User: The target is a DUF3168 domain-containing protein from Micrococcales, possibly just one domain of it.

Target sequence: MTMDDATLTRLLCRLLARVPTFEYDVTPPPSGVAVQYGALKAEPDRAVGVRVYSTTDERHLHWRRAQVRIRGAKGSKTDADKIAGIVFAALHGLSREGGISGIRRESMSPNGADTNGREERTDNYIITLDNQESSS

Starting minibinder, 91 residues: DKAKKLAKALDKMMKANADFNKAYYKYAKDHYGPATLNPKPGPPPSGPPNEFAAPPGLSPVKPPDPKLLKDMEDKYRALERALDEYRRAAQ

Co-folded model of the target and the binder:
């Protein structure tokens, strides 16, 4: 059985939360960067949202693609890029992590600023999952 | 000491990240055009992993500029080397 999308998404969120200034699923929202499953919430300003958006399965090879949406501090033109660098350091080139064989950043898009002047970008990661074949 | 080496390696990695982002945005604006600022939703890419794959919903408007491509690739390799150095310092 291949890891499902929700389980993979939660794993990616927990991997990101290993960054000391990133916190996942906390209340009240952190003063640093909030890691969020799925869509970015209105607050806090600095946030990272994670969603699996593509699934490819072949006999011995399972790929997933995850979208990491990144929003920076209000009024900053570069904060989203800085957060993206920290995300890259946390994820890119990892291997053998909780069912992930490999993960790499594959593409990135600037999304512009929202109506509150918070820059956004989308960084896309490709993920190779461990082979799930049963052992005896 | 080990903490100073780790902080220096992180700083080098973040500087390489900034250099790469600048080179990537120049490359992408030329190759994919103005749509890179507001990409439309599109079908996910199919097939095996591809380095520097197009973001979903973007299509090239012209072939990559060879100078912009090379600069972006050089900066990406420098970023990957800086990340490796940072990870080794963190062990």
């Amino acid at each position: 059985m291949t890891m499902d999308d929700a389980t993979l998404t939660r794993l990616l969120c927990r991997l990101l939360a290993r960054v000391p200034t990133f916190e996942y699923d906390v209340t009240p929202p952190p003063s640093g960067v909030a890691v969020q499953y799925g869509a970015l919430k209105a607050e806090p300003d600095r946030a990272v949202g994670v969603r699996v958006y593509s699934t490819t399965d072949e006999r011995h090879l399972h790929w997933r693609r995850a979208q990491v949406r990144i929003r920076g501090a209000k009024g900053s033109k570069t904060d989203a890029d800085k957060i993206a660098g920290i995300v890259f350091a946390a994820l890119h080139g990892l291997s053998r992590e909780g069912g992930i064989s490999g993960i790499r950043r594959e593409s990135m898009s600037p999304n512009g600023a929202d109506t509150n002047g918070r820059e956004e970008r989308t960084d896309n990661y490709i993920i190779t999952l461990d082979n799930q074949e049963s052992s005896s | 000491d080990k903490a100073k080496k780790l902080a220096k390696a992180l700083d080098k990695m973040m500087k390489a990240n900034a250099d790469f982002n600048k080179a990537y945005y120049k490359y992408a604006k030329d190759h994919y055009g103005p749509a890179t600022l507001n990409p439309k939703p599109g079908p996910p890419p199919s097939g095996p992993p591809n380095e520097f794959a197009a973001p979903p919903g973007l299509s090239p408007v012209k072939p990559p500029d060879p100078k912009l491509l090379k600069d972006m690739e050089d900066k990406y390799r420098a970023l990957e080397r800086a990340l490796d150095e940072y990870r080794r310092a963190a062990q």

What is the binding site like?

Advisor: It spans a target helix bearing Phe88 and Ala89, the loop residue His92, and strands bearing Trp63, Arg65, Glu106 and Met108. The binder meets it with two helices and a long, proline-rich loop. All structures and binding outcomes here are computed predictions, not measurements.

User: Taking the start as the current lead, will L83R let the binder engage the target more strongly?

Advisor: No, far less strongly, by prediction. Leu83, in the binder's second helix, rests against the target's Phe88, Ala89 and His92. With arginine, no reliable bound arrangement emerges. A long, charged side chain probably suits this largely nonpolar patch poorly.

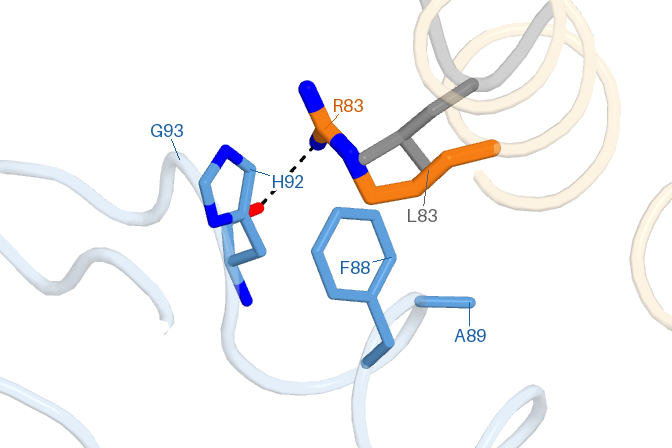
L83R near target Phe88, Ala89 and His92, with the old side chain gray, the new one orange and target residues blue. In every panel, a dashed line is a polar contact in that particular model; some don't hold up in repeat predictions, and the text doesn't count them.

User: If the M13Q variant were built, would it beat the current lead?

Advisor: Probably not; it is expected to fall far short. Met13, in the binder's first helix, covers target Ala89, and the variant cannot be placed with confidence. Glutamine is similar in length, so its polar amide is the likely problem beside alanine's methyl group.

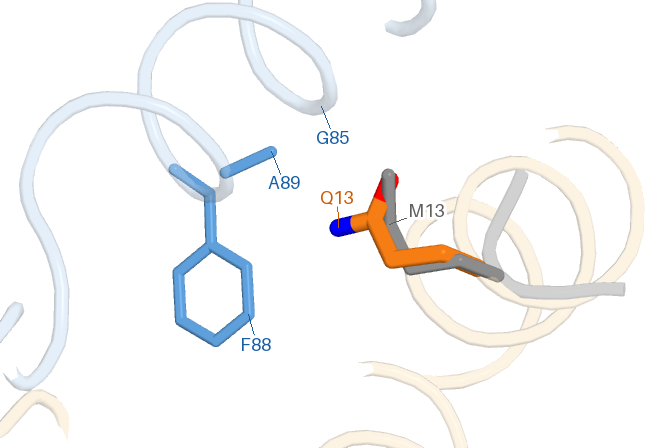
M13Q laid onto the earlier pose, with target Gly85, Phe88 and Ala89.

User: With L79D, is binding tightened or loosened?

Advisor: Greatly loosened, in the prediction. Leu79, in the binder's second helix, lies against target Phe88, while aspartate leaves the complex uncertain. Burying a short, charged group against an aromatic ring is presumably costly.

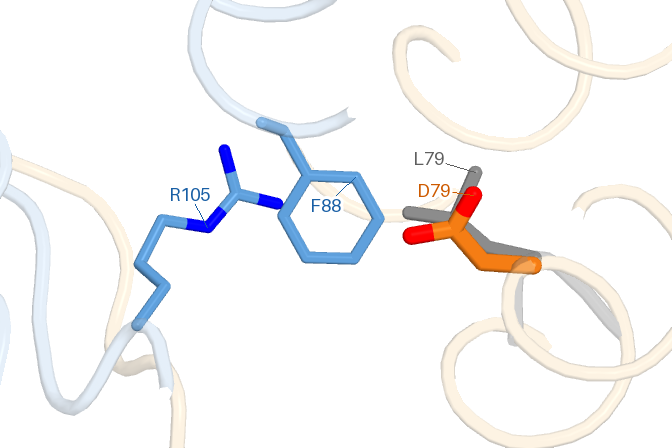
L79D overlaid on the earlier pose, with target Phe88 and Arg105.

User: Should L83I together with R87V be avoided?

Advisor: Yes, predicted binding drops sharply. Binder Arg87, a helical turn beyond Leu83, hydrogen-bonds to the backbone of target Ala89 and His92. The variant has no dependable docked position. Valine's side chain cannot make those bonds, and isoleucine may fit differently against target Phe88, but this step cannot separate the effects.

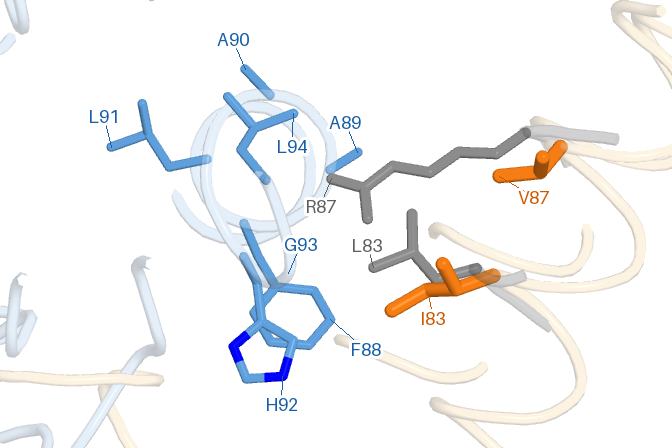
L83I and R87V laid onto the earlier pose, along target Phe88 through Leu94.

User: Tell me what N21Q with P49V does to affinity.

Advisor: It lowers predicted affinity greatly. Asn21, in the binder's first helix, hydrogen-bonds to target Arg121, and Pro49, in the binder's loop, nestles against target Trp63 and Ile126. With both replaced, the binder's placement is unclear. The longer amide, the loss of proline's ring, or both could be responsible.

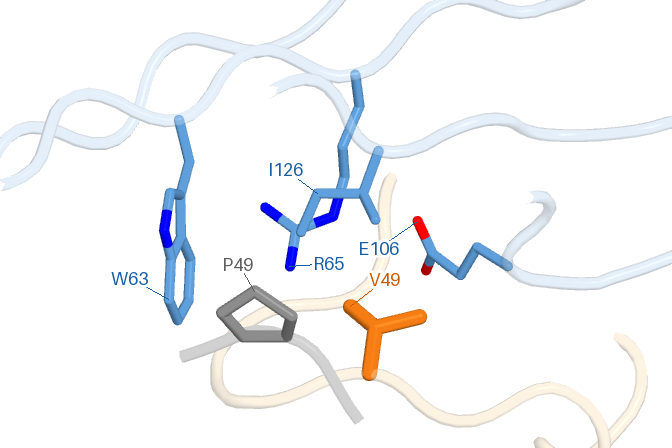
P49V with target Trp63, Arg65, Glu106 and Ile126.

User: How would P55Q change the interaction?

Advisor: It is predicted to weaken it. The binder's loop residue Pro55 sits against target Ser107. Glutamine instead hydrogen-bonds to target Ser109 and the Met108 backbone, while binder Pro56 loses contact with target Tyr53. The new bonds apparently do not repay the lost packing and loop stiffness.

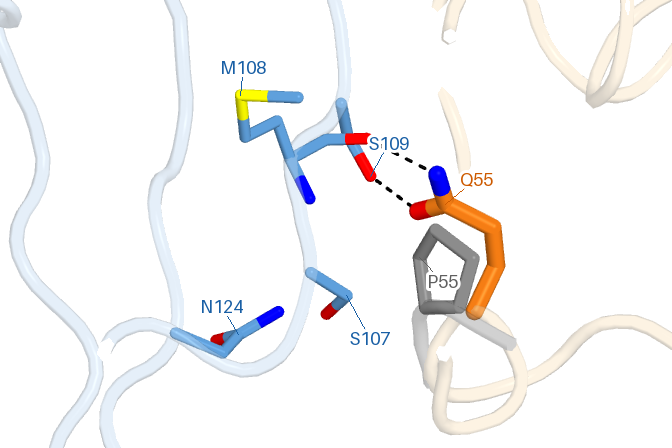
P55Q with target Ser107, Met108 and Ser109.

User: Will M13N give a stronger hold on the target?

Advisor: No, a far weaker one is expected. Binder Met13's contact with target Ala89 gives way to a complex too uncertain to interpret. Amides of two lengths now fare badly here, suggesting a need for a hydrophobic side chain.

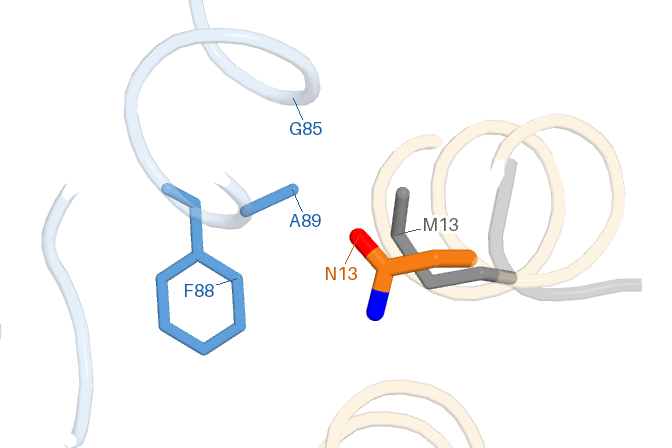
M13N with target Gly85, Phe88 and Ala89.

User: Would a variant with N50V and E51A outdo the current lead?

Advisor: Most likely, yes: predicted binding improves, and both substitutions are carried forward. In the binder's loop, Asn50 only grazes target Glu106, whereas Val50 hydrogen-bonds through its backbone to target Arg104. Ala51 gives up Glu51's salt bridge to that arginine and makes no lasting contact.

Nearby, the backbones of binder Pro45 and Gly47 gain hydrogen bonds to target Ser54 and Arg65, respectively. The loop may settle better against the strands, outweighing the lost salt bridge, though neither substitution can be credited alone.

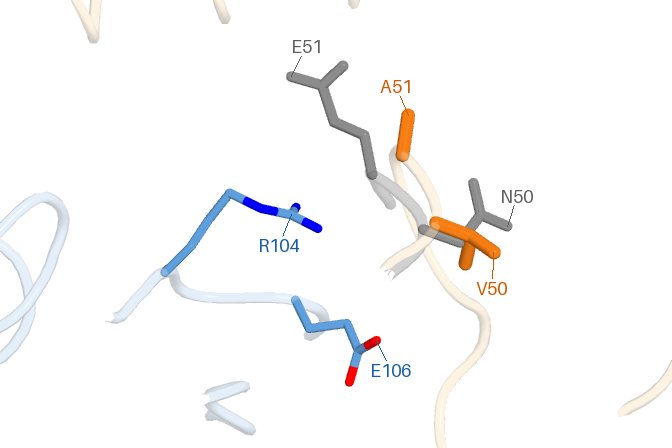
N50V and E51A with target Arg104 and Glu106.

User: Do N38L and A54H together tighten or loosen binding?

Advisor: They loosen it severely, as modelled. In the binder's loop, Asn38 brushes target Pro110 and Asn111, and Ala54 brushes target Ser107. The variant finds no convincing fit. Such light contacts do not explain so large a loss.

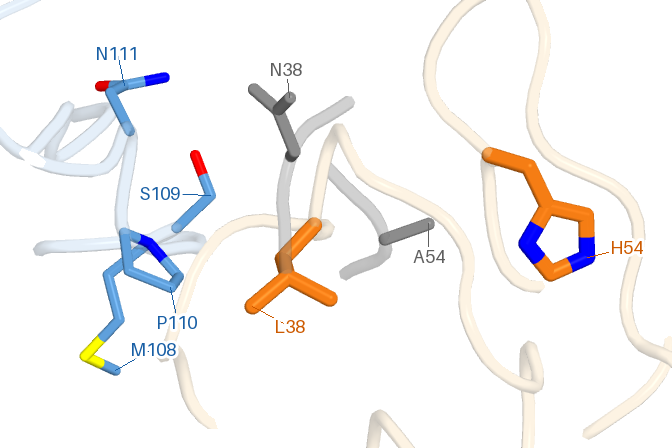
N38L and A54H overlaid on the earlier pose, with target Met108 through Asn111.

User: Is P45G with E80D a pair to avoid?

Advisor: Yes, computed binding falls steeply. Binder Pro45 lies against target Tyr53 and Arg65, and its backbone hydrogen-bonds to target Ser54; glycine holds none of these contacts. Binder Asn21 also loses its packing against target Met108. In the second helix, Asp80 keeps Glu80's hydrogen bond to target His92. That points toward the lost proline, without clearing the shorter acid.

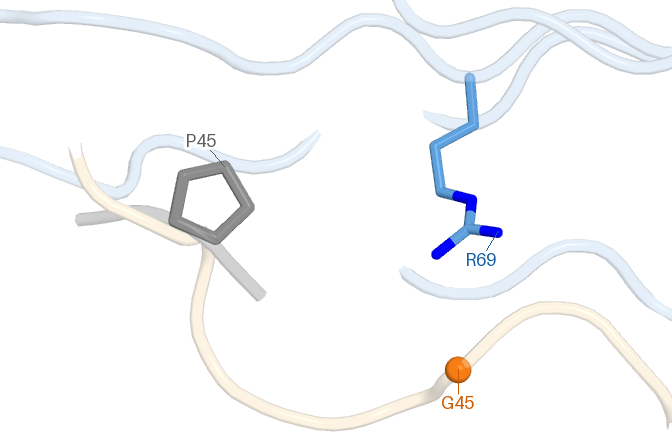
P45G, with the old binder laid onto the new pose, beside target Arg69.

User: What does L10F do to affinity?

Advisor: It lowers the predicted affinity. Leu10, in the binder's first helix, has no consistent target contact, and phenylalanine just reaches target Ile86. Meanwhile, binder Asn21 and Tyr24 lose their packing against target Met108 and Ser107, respectively. The larger ring may shift the helix for little return.

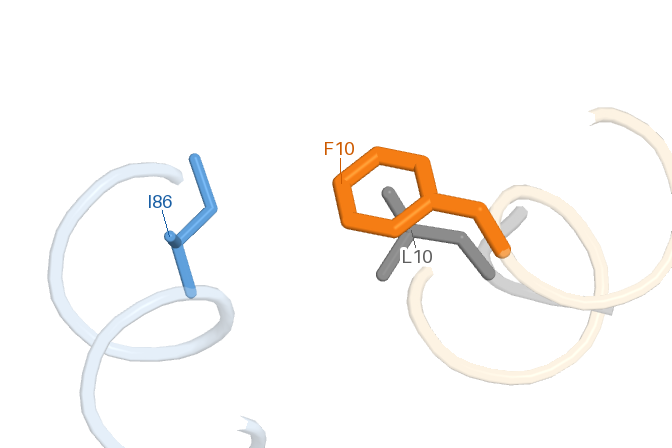
L10F with target Ile86.

User: How would L83V alter the interaction?

Advisor: Predicted binding stays about the same, so the current lead keeps Leu83. Valine still touches target Phe88 and Ala89, but not His92. Contacts along the binder's first helix also shuffle: for example, Asn17 replaces Met14 against target Gly85, and Tyr24 gains a hydrogen bond to the target's Met108 backbone as Asn21 loses its packing there. A smaller hydrophobic residue seems sufficient at position 83, which casts suspicion on R87V in the earlier pair without proving isoleucine harmless.

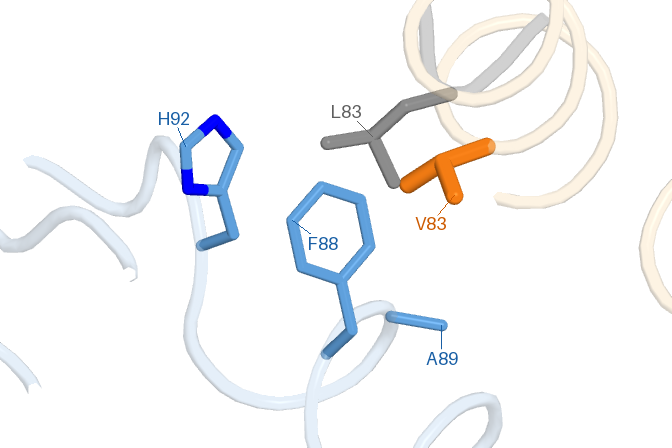
L83V with target Phe88, Ala89 and His92.

User: Will P49F make the binder engage more strongly?

Advisor: No, much less strongly, according to the prediction. Binder Pro49 fits against target Trp63 and Ile126, but phenylalanine leans on target Arg104 instead. Binder Pro44 and Pro45 lose their contacts with target Ser54, and binder Leu37 leaves target Pro110. Hydrophobicity alone seems no substitute for proline's compact shape and constrained backbone.

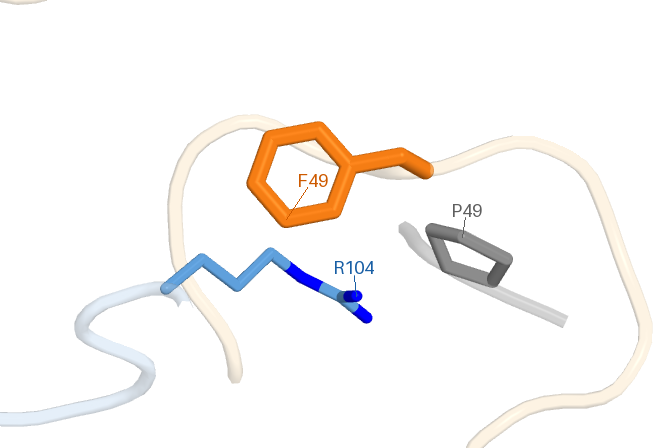
P49F, with the old binder laid onto the new pose, beside target Arg104.

User: Assuming the A54G variant were built, would it beat the current lead?

Advisor: Most likely, yes: it is predicted to bind better and becomes the current lead. Binder residue 54 only skims target Ser107 either way. The gains lie earlier in the loop, where the backbones of Pro48 and Val50 form hydrogen bonds to target Arg65 and Glu106, respectively. Glycine permits backbone angles that alanine disfavors, which may let its neighbors seat better.

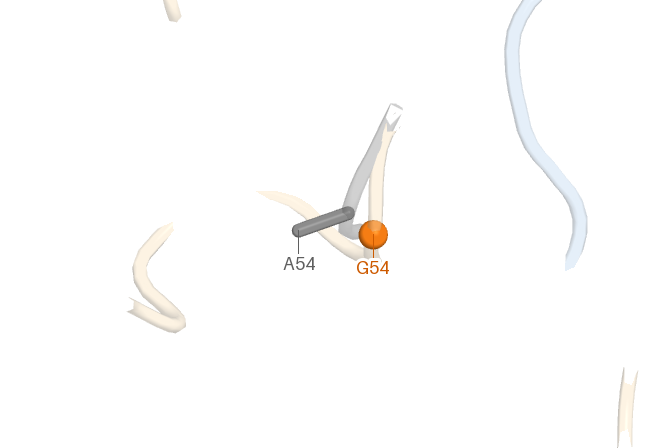
A54G, with no target residue close enough to be drawn.

User: With L10F and L83V combined, is binding tighter or looser?

Advisor: Looser, by the look of the prediction, so neither is kept. Binder Phe10 now presses against target Ile86, where Leu10 makes no lasting contact. Val83 retains target Phe88 and Ala89 but loses His92, and the first helix rearranges its contacts much as with L83V alone. The single substitutions, though made on the previous lead, suggest that L10F carries the cost.

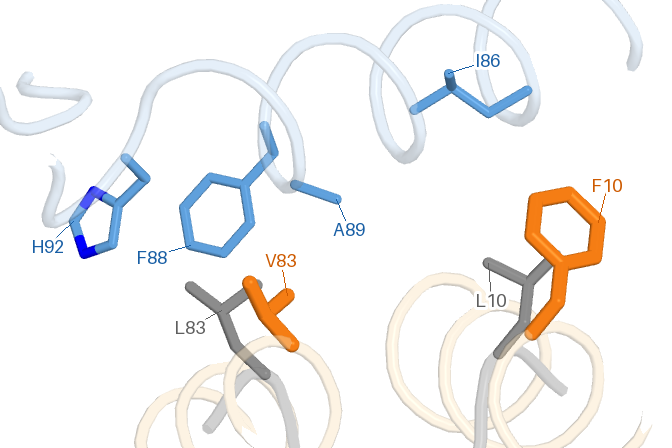
L10F and L83V with target Ile86, Phe88, Ala89 and His92.

User: Should P49N be avoided?

Advisor: Yes, expected binding drops a long way. Asparagine gives up binder Pro49's packing against target Trp63 and Ile126 for a glancing contact with target Arg104. Binder Pro45's backbone bond moves from target Ser54 to Arg65, and binder Asn21 and Tyr25 lose packing against target Met108 and Ser109, respectively. With both aromatic and polar replacements faring badly, proline itself appears to matter.

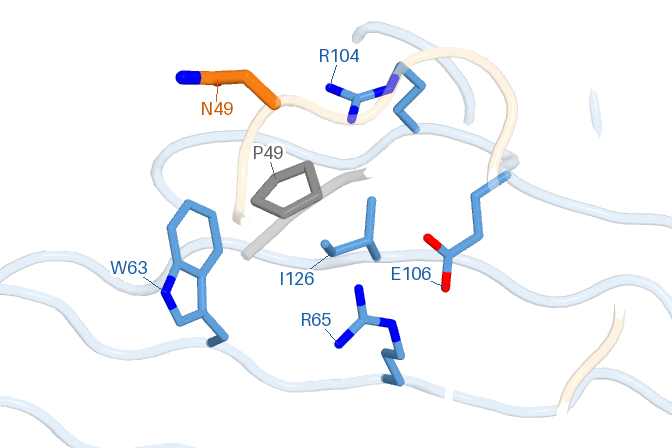
P49N with target Trp63, Arg104 and Ile126.

User: Which design is best overall?

Advisor: The one carrying N50V, E51A and A54G, which is predicted to bind far better than the start, with a confidently modelled interface.

Its sequence: DKAKKLAKALDKMMKANADFNKAYYKYAKDHYGPATLNPKPGPPPSGPPVAFAGPPGLSPVKPPDPKLLKDMEDKYRALERALDEYRRAAQ

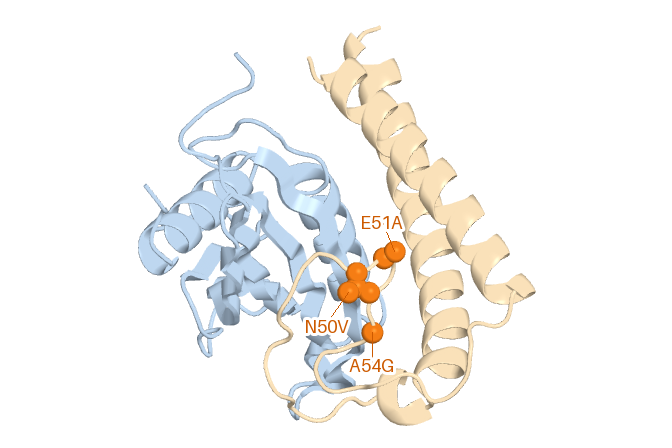
The whole final complex, with the target pale blue, the binder pale orange and the side chains that differ from the start as orange spheres.

User: What does this target want from a binder?

Advisor: Around the target's Phe88 and Ala89, the predictions favor hydrophobic binder residues: Met13, Leu79, and leucine or valine at 83. Binder Tyr76, Glu80 and Arg87 add hydrogen bonds at target His92, while binder Phe20, Tyr24 and Tyr25 cover target Met108, although no step isolates these residues.

Along the target's strands, they favor a binder loop that keeps Pro49 against target Trp63 and Ile126, along with Pro55 and probably Pro45. The Val50 and Ala51 pair and Gly54 seem to help that loop make backbone hydrogen bonds.

They disfavor polar amides at binder position 13, aspartate at 79, arginine at 83, phenylalanine at 10, and replacing those prolines, even when the replacement offers new hydrogen bonds.